The site on this target poses a mixed chemical problem. Its strands place aliphatic side chains among polar and charged ones, and the neighbouring loops carry several acids, so a binder has to cover hydrophobic surface without stranding polar groups away from water. The target is a methylated-DNA--protein-cysteine methyltransferase from Baetidae, possibly a single domain of it, and the binder is a 118-residue nanobody.

Target sequence: MKKCANKLSQIVVTSPIGNILVEFCTFGLHSVNQDPEINDRNFQPDFRRKVEILDTSSSLKSNQHALNCVHWLDTYFHNSNALTGVSEQQLFCTIEQTTDAPFYDKVYVALLKVPFGKTVSYKELATLAGSPKATRAAGSAMANNPFQLMVPCHRVLPSPSTSGKQRVGNYSSGKKVSVKEWLLVHEGHGLKNGHLV

Starting nanobody: QVQLVESGGGLVRPGGSLRLSCAASGSDFNRYFFGWYRQAPGKQRELVARIYSSGYTKYADSVKGRFTISRDNAKNAVYLQMNSLKPEDTAVYYCNARGFNARGGDYWGQGTQVTVSS

Folding the sequences together gives this model.
């Protein structure tokens, strides 16, 4: 991740998975995360809930980075067929997208290429990021992902069992597994007892 | 890193008021959202109120209309105005700070006792 010392602005955005906390500077997004108070015991998704900015100054409501973030989120939840027309790479301030980028950034850039409705294993992701033996480091990159949804770490799953059964795996250190499950179902997967069907 | 020190707790009769303060130090105050939590003996810690840097607030149903959370970015302080206090509000009250990203941390004060009693 590149360092950025610019002043940060912050908004709260409503969504089908609850409130989303967003930080940005004049160059783009620094973080996008679901409210950390949400966990498996209190998660109550509502796919009809609109994506809109809550209680902020009028200048932030008209800020282009805030509007671009809201548009992307709304497209993800309510018009997913249009995602191919939205470039995530232009949204971010802090992700390095060069060939000399740090490994975490290479993992995030590789993960941006995994489309809506598809999944990869941790091993496949490490390979896509250019270091096929770095599976543990790819897992660490997922734990440090600052851009929930946009860098789609919910699409990264453990390797299938020898019988071909596909576990969903953890999300947010095991605290938000139901959120990951909801996102995968939203993306068109079937789900039974913590496995994709 | 942020350090949090709560103050303003005490003994008050039912129907009374208290104002809790949380002084934050050591880091950029504006990068955090803050909350007040409380824990009564033998019970789990529960969210009372939360305030985001945007000004958006959230309250537990049990305190809506009686409690008001606020923040003063110039003084690096967070407040909880507690009105119409009930014996059920008796607890240790904790200030909490969390960052907007996964690496922003999760910080707690030592707590301040509030006792509502005849």
């Amino acid at each position: 991740m590149k360092k950025c010392a610019n002043k940060l602005s912050q908004i709260v955005v409503t969504s089908p998975i609850g409130n989303i906390l967003v930080e940005f500077c004049t160059f783009g997004l620094h973080s996008v995360n679901q409210d950390p108070e949400i966990n498996d015991r209190n998660f109550q998704p509502d796919f009809r809930r609109k994506v809109e900015i809550l209680d902020t100054s009028s200048s932030l409501k008209s800020n282009q980075h805030a509007l671009n973030c809201v548009h992307w989120l709304d497209t993800y939840f309510h018009n997913s067929n249009a995602l191919t027309g939205v470039s995530e790479q232009q949204l971010f301030c802090t992700i390095e997208q060069t060939t000399d980028a740090p490994f975490y950034d290479k993992v995030y850039v590789a993960l941006l290429k995994v489309p809506f409705g598809k999944t990869v294993s941790y091993k496949e992701l490490a390979t896509l990021a250019g270091s096929p033996k770095a599976t543990r480091a790819a897992g660490s990159a997922m734990a440090n992902n600052p851009f929930q949804l946009m860098v789609p770490c919910h699409r990264v799953l453990p390797s299938p069992s020898t019988s071909g059964k596909q576990r969903v795996g953890n999300y947010s250190s095991g605290k938000k597994v139901s959120v990951k499950e909801w996102l995968l179902v939203h993306e068109g997967h079937g789900l039974k007892n913590g496995h994709l069907v | 890193q942020v350090q949090l020190v709560e103050s303003g707790g005490g003994l008050v009769r039912p129907g009374g008021s208290l104002r809790l303060s949380c002084a934050a130090s050591g880091s950029d105050f504006n990068r955090y959202f803050f909350g007040w939590y409380r824990q009564a003996p033998g019970k789990q810690r529960e969210l009372v109120a939360r305030i985001y840097s945007s000004g958006y607030t959230k309250y537990a149903d049990s305190v809506k209309g009686r409690f008001t959370i606020s923040r003063d970015n110039a003084k690096n302080a967070v407040y909880l105005q507690m009105n119409s206090l009930k014996p059920e509000d008796t607890a240790v009250y904790y200030c909490n700070a969390r960052g907007f990203n996964a690496r922003g941390g999760d910080y707690w004060g030592q707590g301040t006792q509030v006792t509502v009693s005849s």

Every structure and every effect on binding described here is computed, and none is measured. Residues are numbered sequentially along each chain, not by an antibody scheme. Each mutant is built on and compared with the reference, the best design so far, which at first is the starting nanobody.

## Mutant 1: F100→S

Predicted engagement of the target by the F100→S mutant wanes sharply. In the reference, this CDR3 phenylalanine lies against the target's strand residues Q10, L21 and E23, and its backbone hydrogen-bonds to target N33. With serine, the complex has no reliable pose. Serine could still offer the backbone bond, so the likely loss is the ring's broad nonpolar surface.

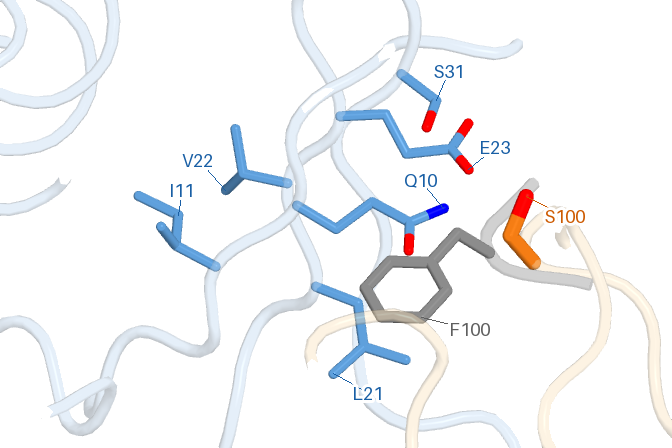
F100→S near target Q10, L21 and E23, with the old side chain in gray, the new one in orange and target residues in blue. Here and below, any dashes link polar atoms that lie close in one sampled model; the description keeps to bonds found in a majority of the models.

## Mutant 2: R98→P

Under R98→P, the modelled affinity moves far downward. The CDR3 arginine rests on target P36 and forms a salt bridge with target E37, whereas the proline mutant cannot be placed with confidence. Proline removes both reach and charge, and it may also distort the base of CDR3.

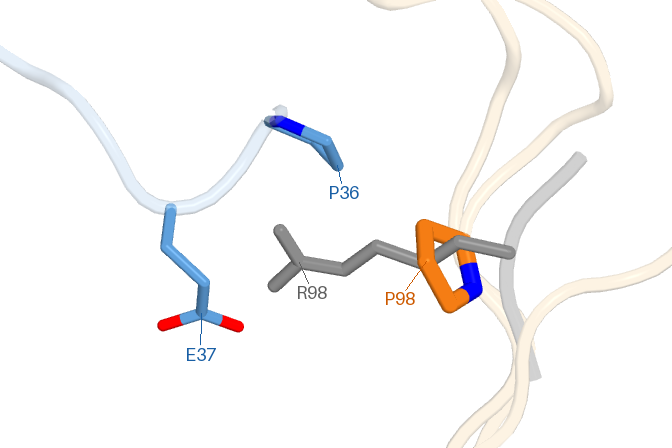
R98→P beside target P36 and E37.

## Mutant 3: Y52→E

Provided Y52→E is present, the binder's hold is expected to loosen greatly. This CDR2 tyrosine covers target V12 and L21 and hydrogen-bonds to target D35. No dependable pose emerges with glutamate, plausibly because a carboxylate is a poor cover for aliphatic side chains and would repel the aspartate.

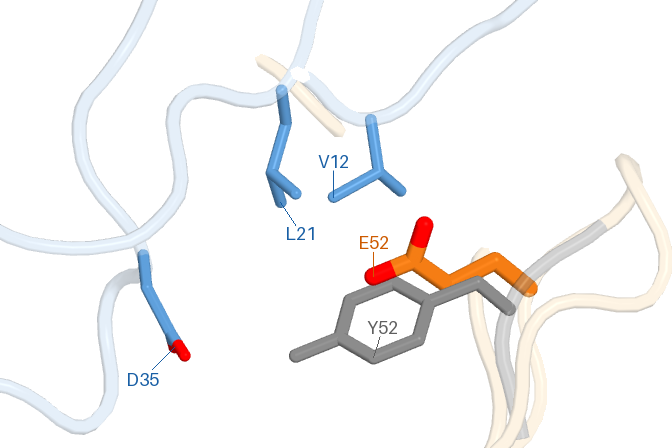
Y52→E with target V12, L21 and D35.

## Mutant 4: N30→S, F100→V, N101→H

For N30→S, F100→V and N101→H together, the computed verdict is detrimental. In the reference, binder N30 in CDR1 only grazes target Q10, and binder N101 in CDR3 brushes target E23, S31 and N33. The mutant's placement is uncertain. Shrinking the well-packed F100 to valine is the natural suspect, though the three mutations are not separated here.

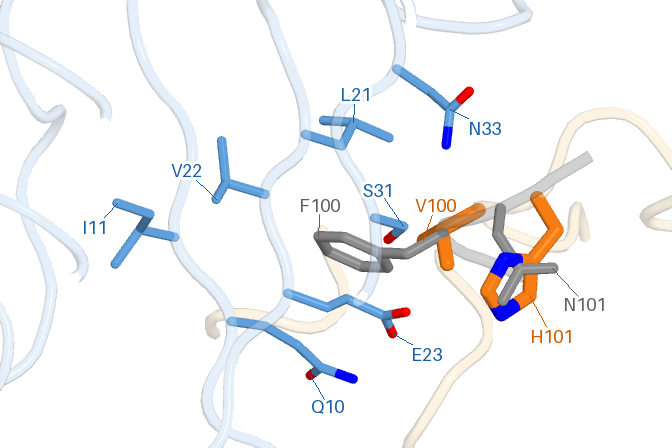
F100→V and N101→H near target Q10, L21, E23, S31 and N33.

## Mutant 5: K58→D

Predicted engagement by the K58→D mutant intensifies greatly. Neither lysine nor aspartate at this CDR2 position keeps a steady contact with the target. Elsewhere, binder R50 loses its packing and salt bridge with target E37, and binder Y52 loses its hydrogen bond to target D35.

The contacts do not explain the gain. Reversing a charge may alter how neighbouring binder side chains settle, but that is conjecture. K58→D is carried forward in the new reference.

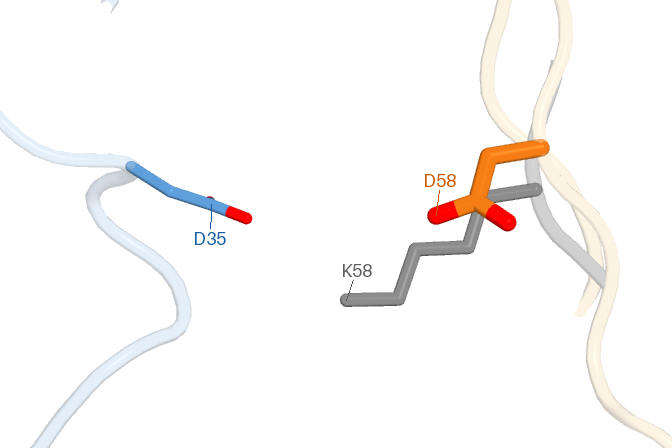
K58→D and target D35.

## Mutant 6: R98→S

Under R98→S, the predicted affinity moves downward. The arginine in the reference still pairs with target E37, while serine makes no lasting contact. A short, neutral side chain probably leaves this acidic loop out of reach.

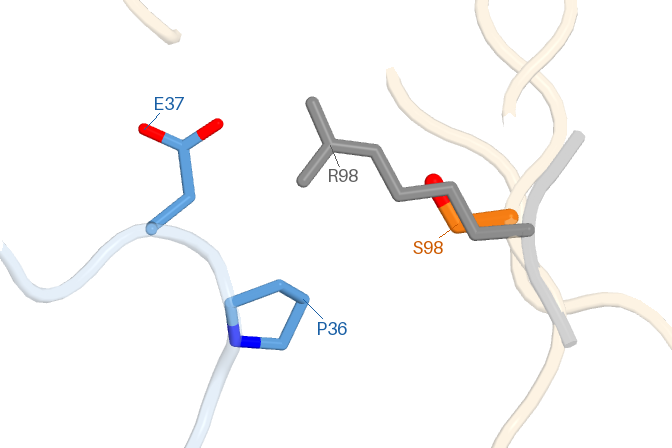
R98→S next to target P36 and E37.

## Mutant 7: R31→H

With R31→H present, the binder's modelled grip holds about steady. The CDR1 arginine makes a salt bridge to target E23 and a backbone hydrogen bond to target Q10. Histidine keeps the hydrogen bond and gives up the salt bridge, which suggests that this ion pair adds little, as is common when water competes for both charges. The reference keeps arginine.

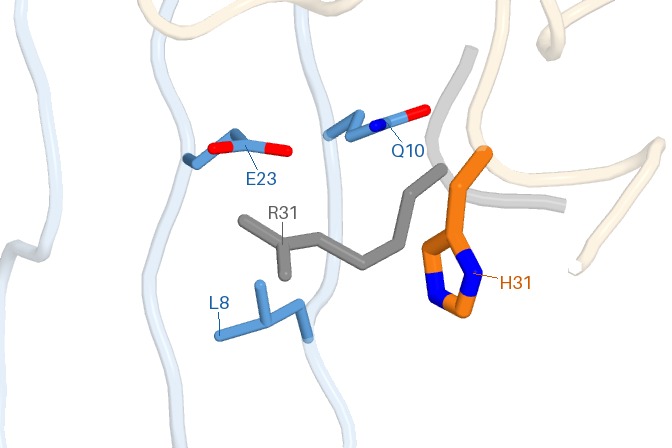
R31→H with target L8, Q10 and E23.

## Mutant 8: R98→A

The computed verdict on R98→A is detrimental. The salt bridge to target E37 disappears, and alanine finds no stable contact in its place. Since alanine and serine fare alike, the cost seems to come from losing the long, basic side chain, whatever the polarity of its small replacement.

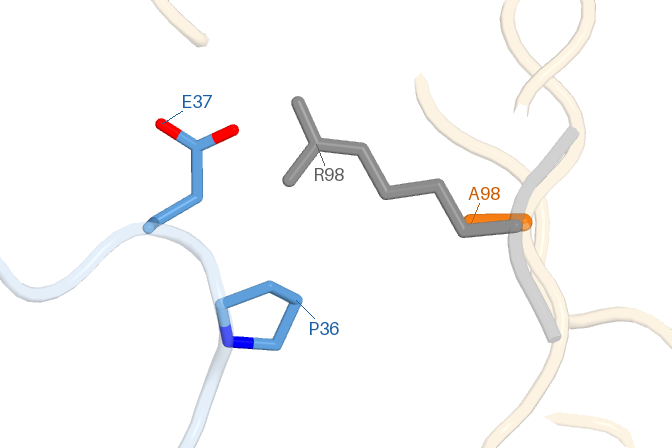
R98→A facing target P36 and E37.

## Mutant 9: N30→S

Predicted engagement by the N30→S mutant persists essentially unchanged. Asparagine and serine both just skim target Q10, as befits a peripheral CDR1 position, and the mutation is not kept. The result points to the CDR3 mutations as the source of the loss in mutant 4, although that mutant was built on an earlier reference.

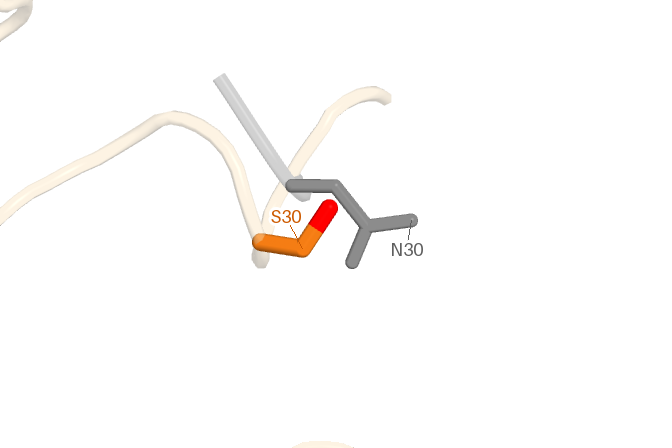
N30→S, with no target residue near enough to be drawn.

## Mutant 10: R98→K, N101→D, A102→P

Under R98→K, N101→D and A102→P, the modelled affinity moves upward. Binder K98 lies against target P36 and lacks the arginine's salt bridge to target E37. Binder D101 rests on target S31, as the asparagine did, and binder P102 sits against target N33, which alanine scarcely reached. Contacts also appear between binder framework L47 and target E37, and between binder R103 and target P146.

Proline may stiffen CDR3 in a shape that fits, but no single mutation can take the credit. The salt bridge from position 98 is evidently dispensable in this combination, where lysine still supplies length and positive charge. All three mutations join the reference.

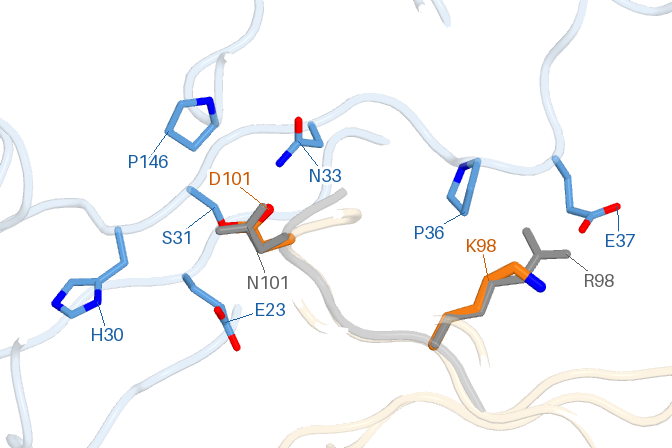
N101→D and R98→K near target S31, N33, P36 and E37.

## Mutant 11: R103→G

Provided R103→G is present, the binder's hold is predicted to loosen markedly. The CDR3 arginine lies along target N144, in a helix, and P146, in a loop. Glycine keeps neither contact, and binder F100 also loses touch with target V12. The arginine therefore seems to supply packing surface and to help seat the rest of CDR3, though glycine's flexibility could contribute to the loss.

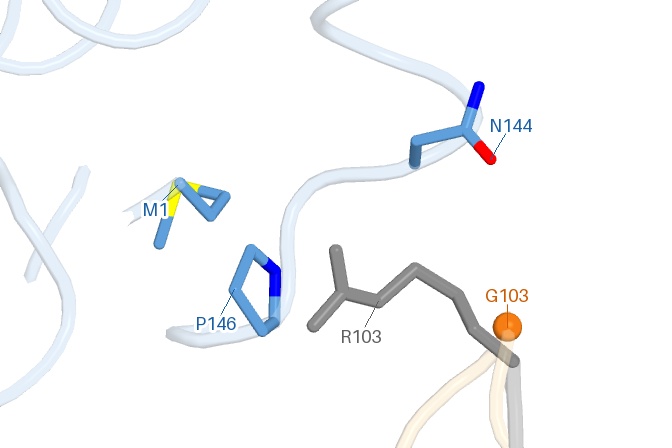
R103→G with target M1, N144 and P146.

## Mutant 12: F100→L, P102→W, R103→N

For F100→L, P102→W and R103→N, the computed verdict is strongly detrimental. In the reference, F100 spans target Q10, V12, L21, V22 and E23, P102 meets target N33, and R103 meets target N144 and P146. The mutant yields no trustworthy pose. Leucine and asparagine are smaller than the residues they replace and tryptophan is much bulkier, so any of them could spoil the fit.

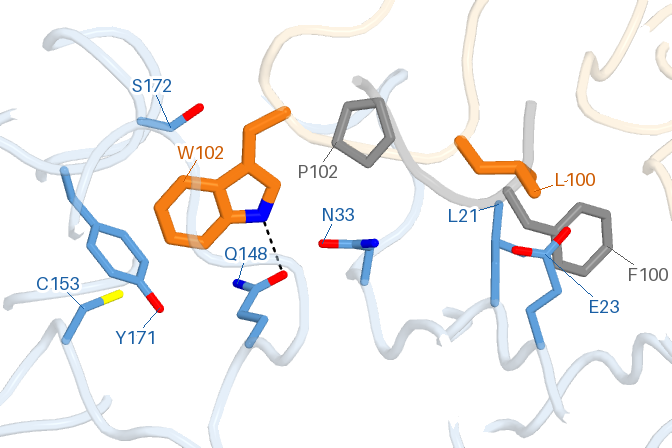
F100→L and P102→W among target L21, E23, N33, Q148 and Y171.

## Mutant 13: Y56→L

Predicted engagement by the Y56→L mutant intensifies. The CDR2 tyrosine lies on target L54 and D55, and leucine keeps those contacts while adding target V12. A branched aliphatic side chain appears to fit between the target's valine and leucine better than a flat ring does, extending the nonpolar patch that binder Y52 and F100 also cover. Y56→L enters the reference.

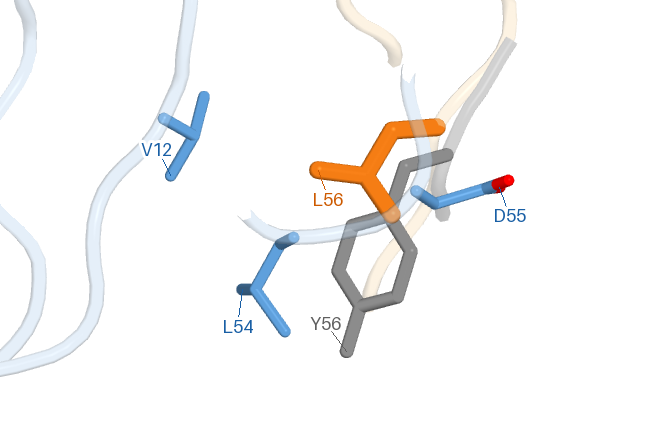
Y56→L against target V12, L54 and D55.

## Mutant 14: R31→D, S54→M, F100→R

Under R31→D, S54→M and F100→R, the expected affinity moves steeply downward. In the reference, binder R31 contacts target L8, Q10 and E23, binder S54 in CDR2 grazes target D55, and F100 covers the strands. The mutant has no well-defined binding mode. Aspartate could repel target E23, and arginine at 100 would bring a charge onto target V12 and L21, but their shares of the loss, and methionine's, are unknown.

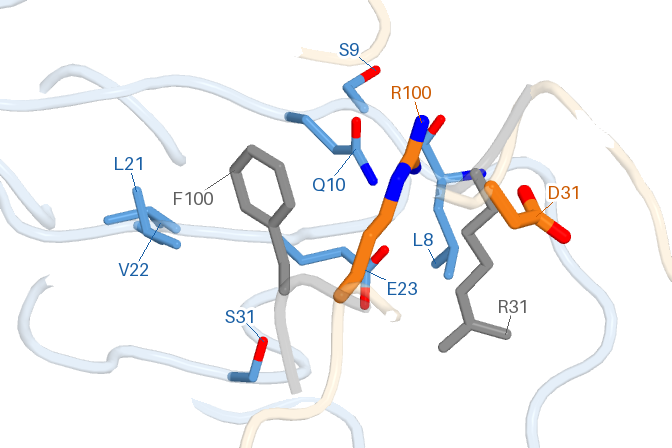
F100→R and R31→D laid onto the earlier design's pose, near target L8, Q10, L21 and E23.

## Mutant 15: F100→M

With F100→M present, the binder's modelled hold loosens greatly. Methionine keeps the contacts with target Q10, L21 and E23 and the backbone hydrogen bond to target N33, but loses target V12 and V22. Hydrophobicity alone is apparently not enough, and the breadth and rigidity of the phenyl ring probably matter. That reading also fits the poor predictions for the serine, valine, leucine and arginine mutants.

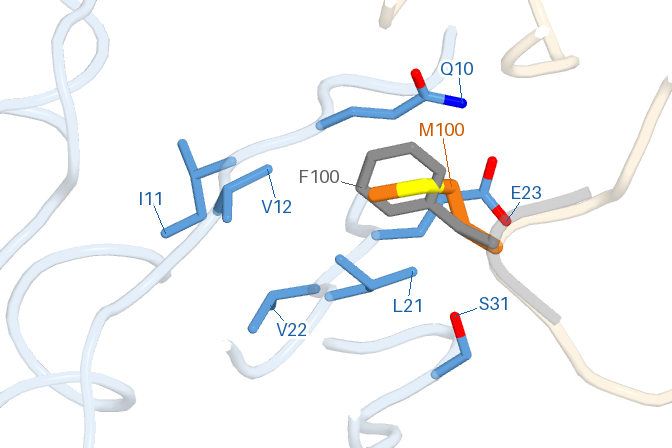
F100→M with target Q10, V12, L21, V22 and E23.

## The resulting design

The best design overall is mutant 13, which carries Y56→L, K58→D, R98→K, N101→D and A102→P. It is predicted to bind far better than the starting nanobody, with a confidently modelled interface.

Final nanobody: QVQLVESGGGLVRPGGSLRLSCAASGSDFNRYFFGWYRQAPGKQRELVARIYSSGLTDYADSVKGRFTISRDNAKNAVYLQMNSLKPEDTAVYYCNAKGFDPRGGDYWGQGTQVTVSS

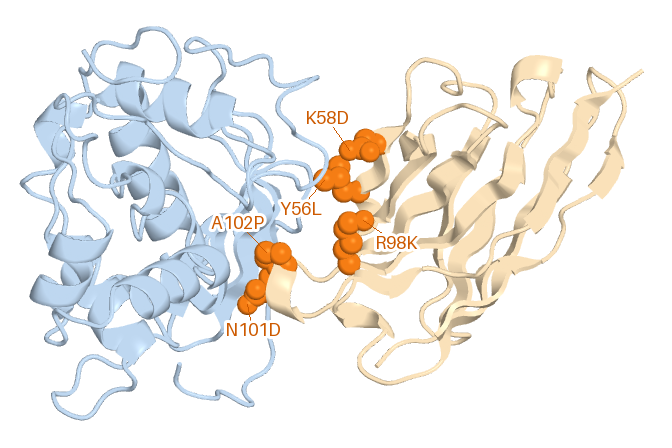
The whole final complex, with the target in pale blue, the binder in pale orange and the side chains that differ from the start as orange spheres.

## What the target asks of a binder

The predictions favor nonpolar cover of the target's strands around V12 and L21. On the binder, that means phenylalanine at 100, tyrosine at 52 and leucine at 56, which also reaches target L54. In CDR3 they favor a long, basic side chain at 98 beside target P36 and E37, and arginine at 103 against target N144 and P146. K98, D101 and P102 are supported only as a set. Aspartate at binder 58 is strongly favored over lysine, for reasons the contacts leave open.

In the final model, binder F33 also lies on target L21 and P36, binder Y37 and L47 meet target E37, binder R50 pairs with target D35, and binder S53 hydrogen-bonds to target Q10. These positions are not varied, so their importance is untested. Serine at binder 30 and histidine at binder 31 appear tolerated, without benefit.

The predictions argue against replacing the binder's F100, even with another hydrophobic residue, and against an acid at 52, a small residue or proline at 98, and glycine at 103. Salt bridges alone are a poor guide at this site, since some disappear in mutants whose predicted binding holds or improves.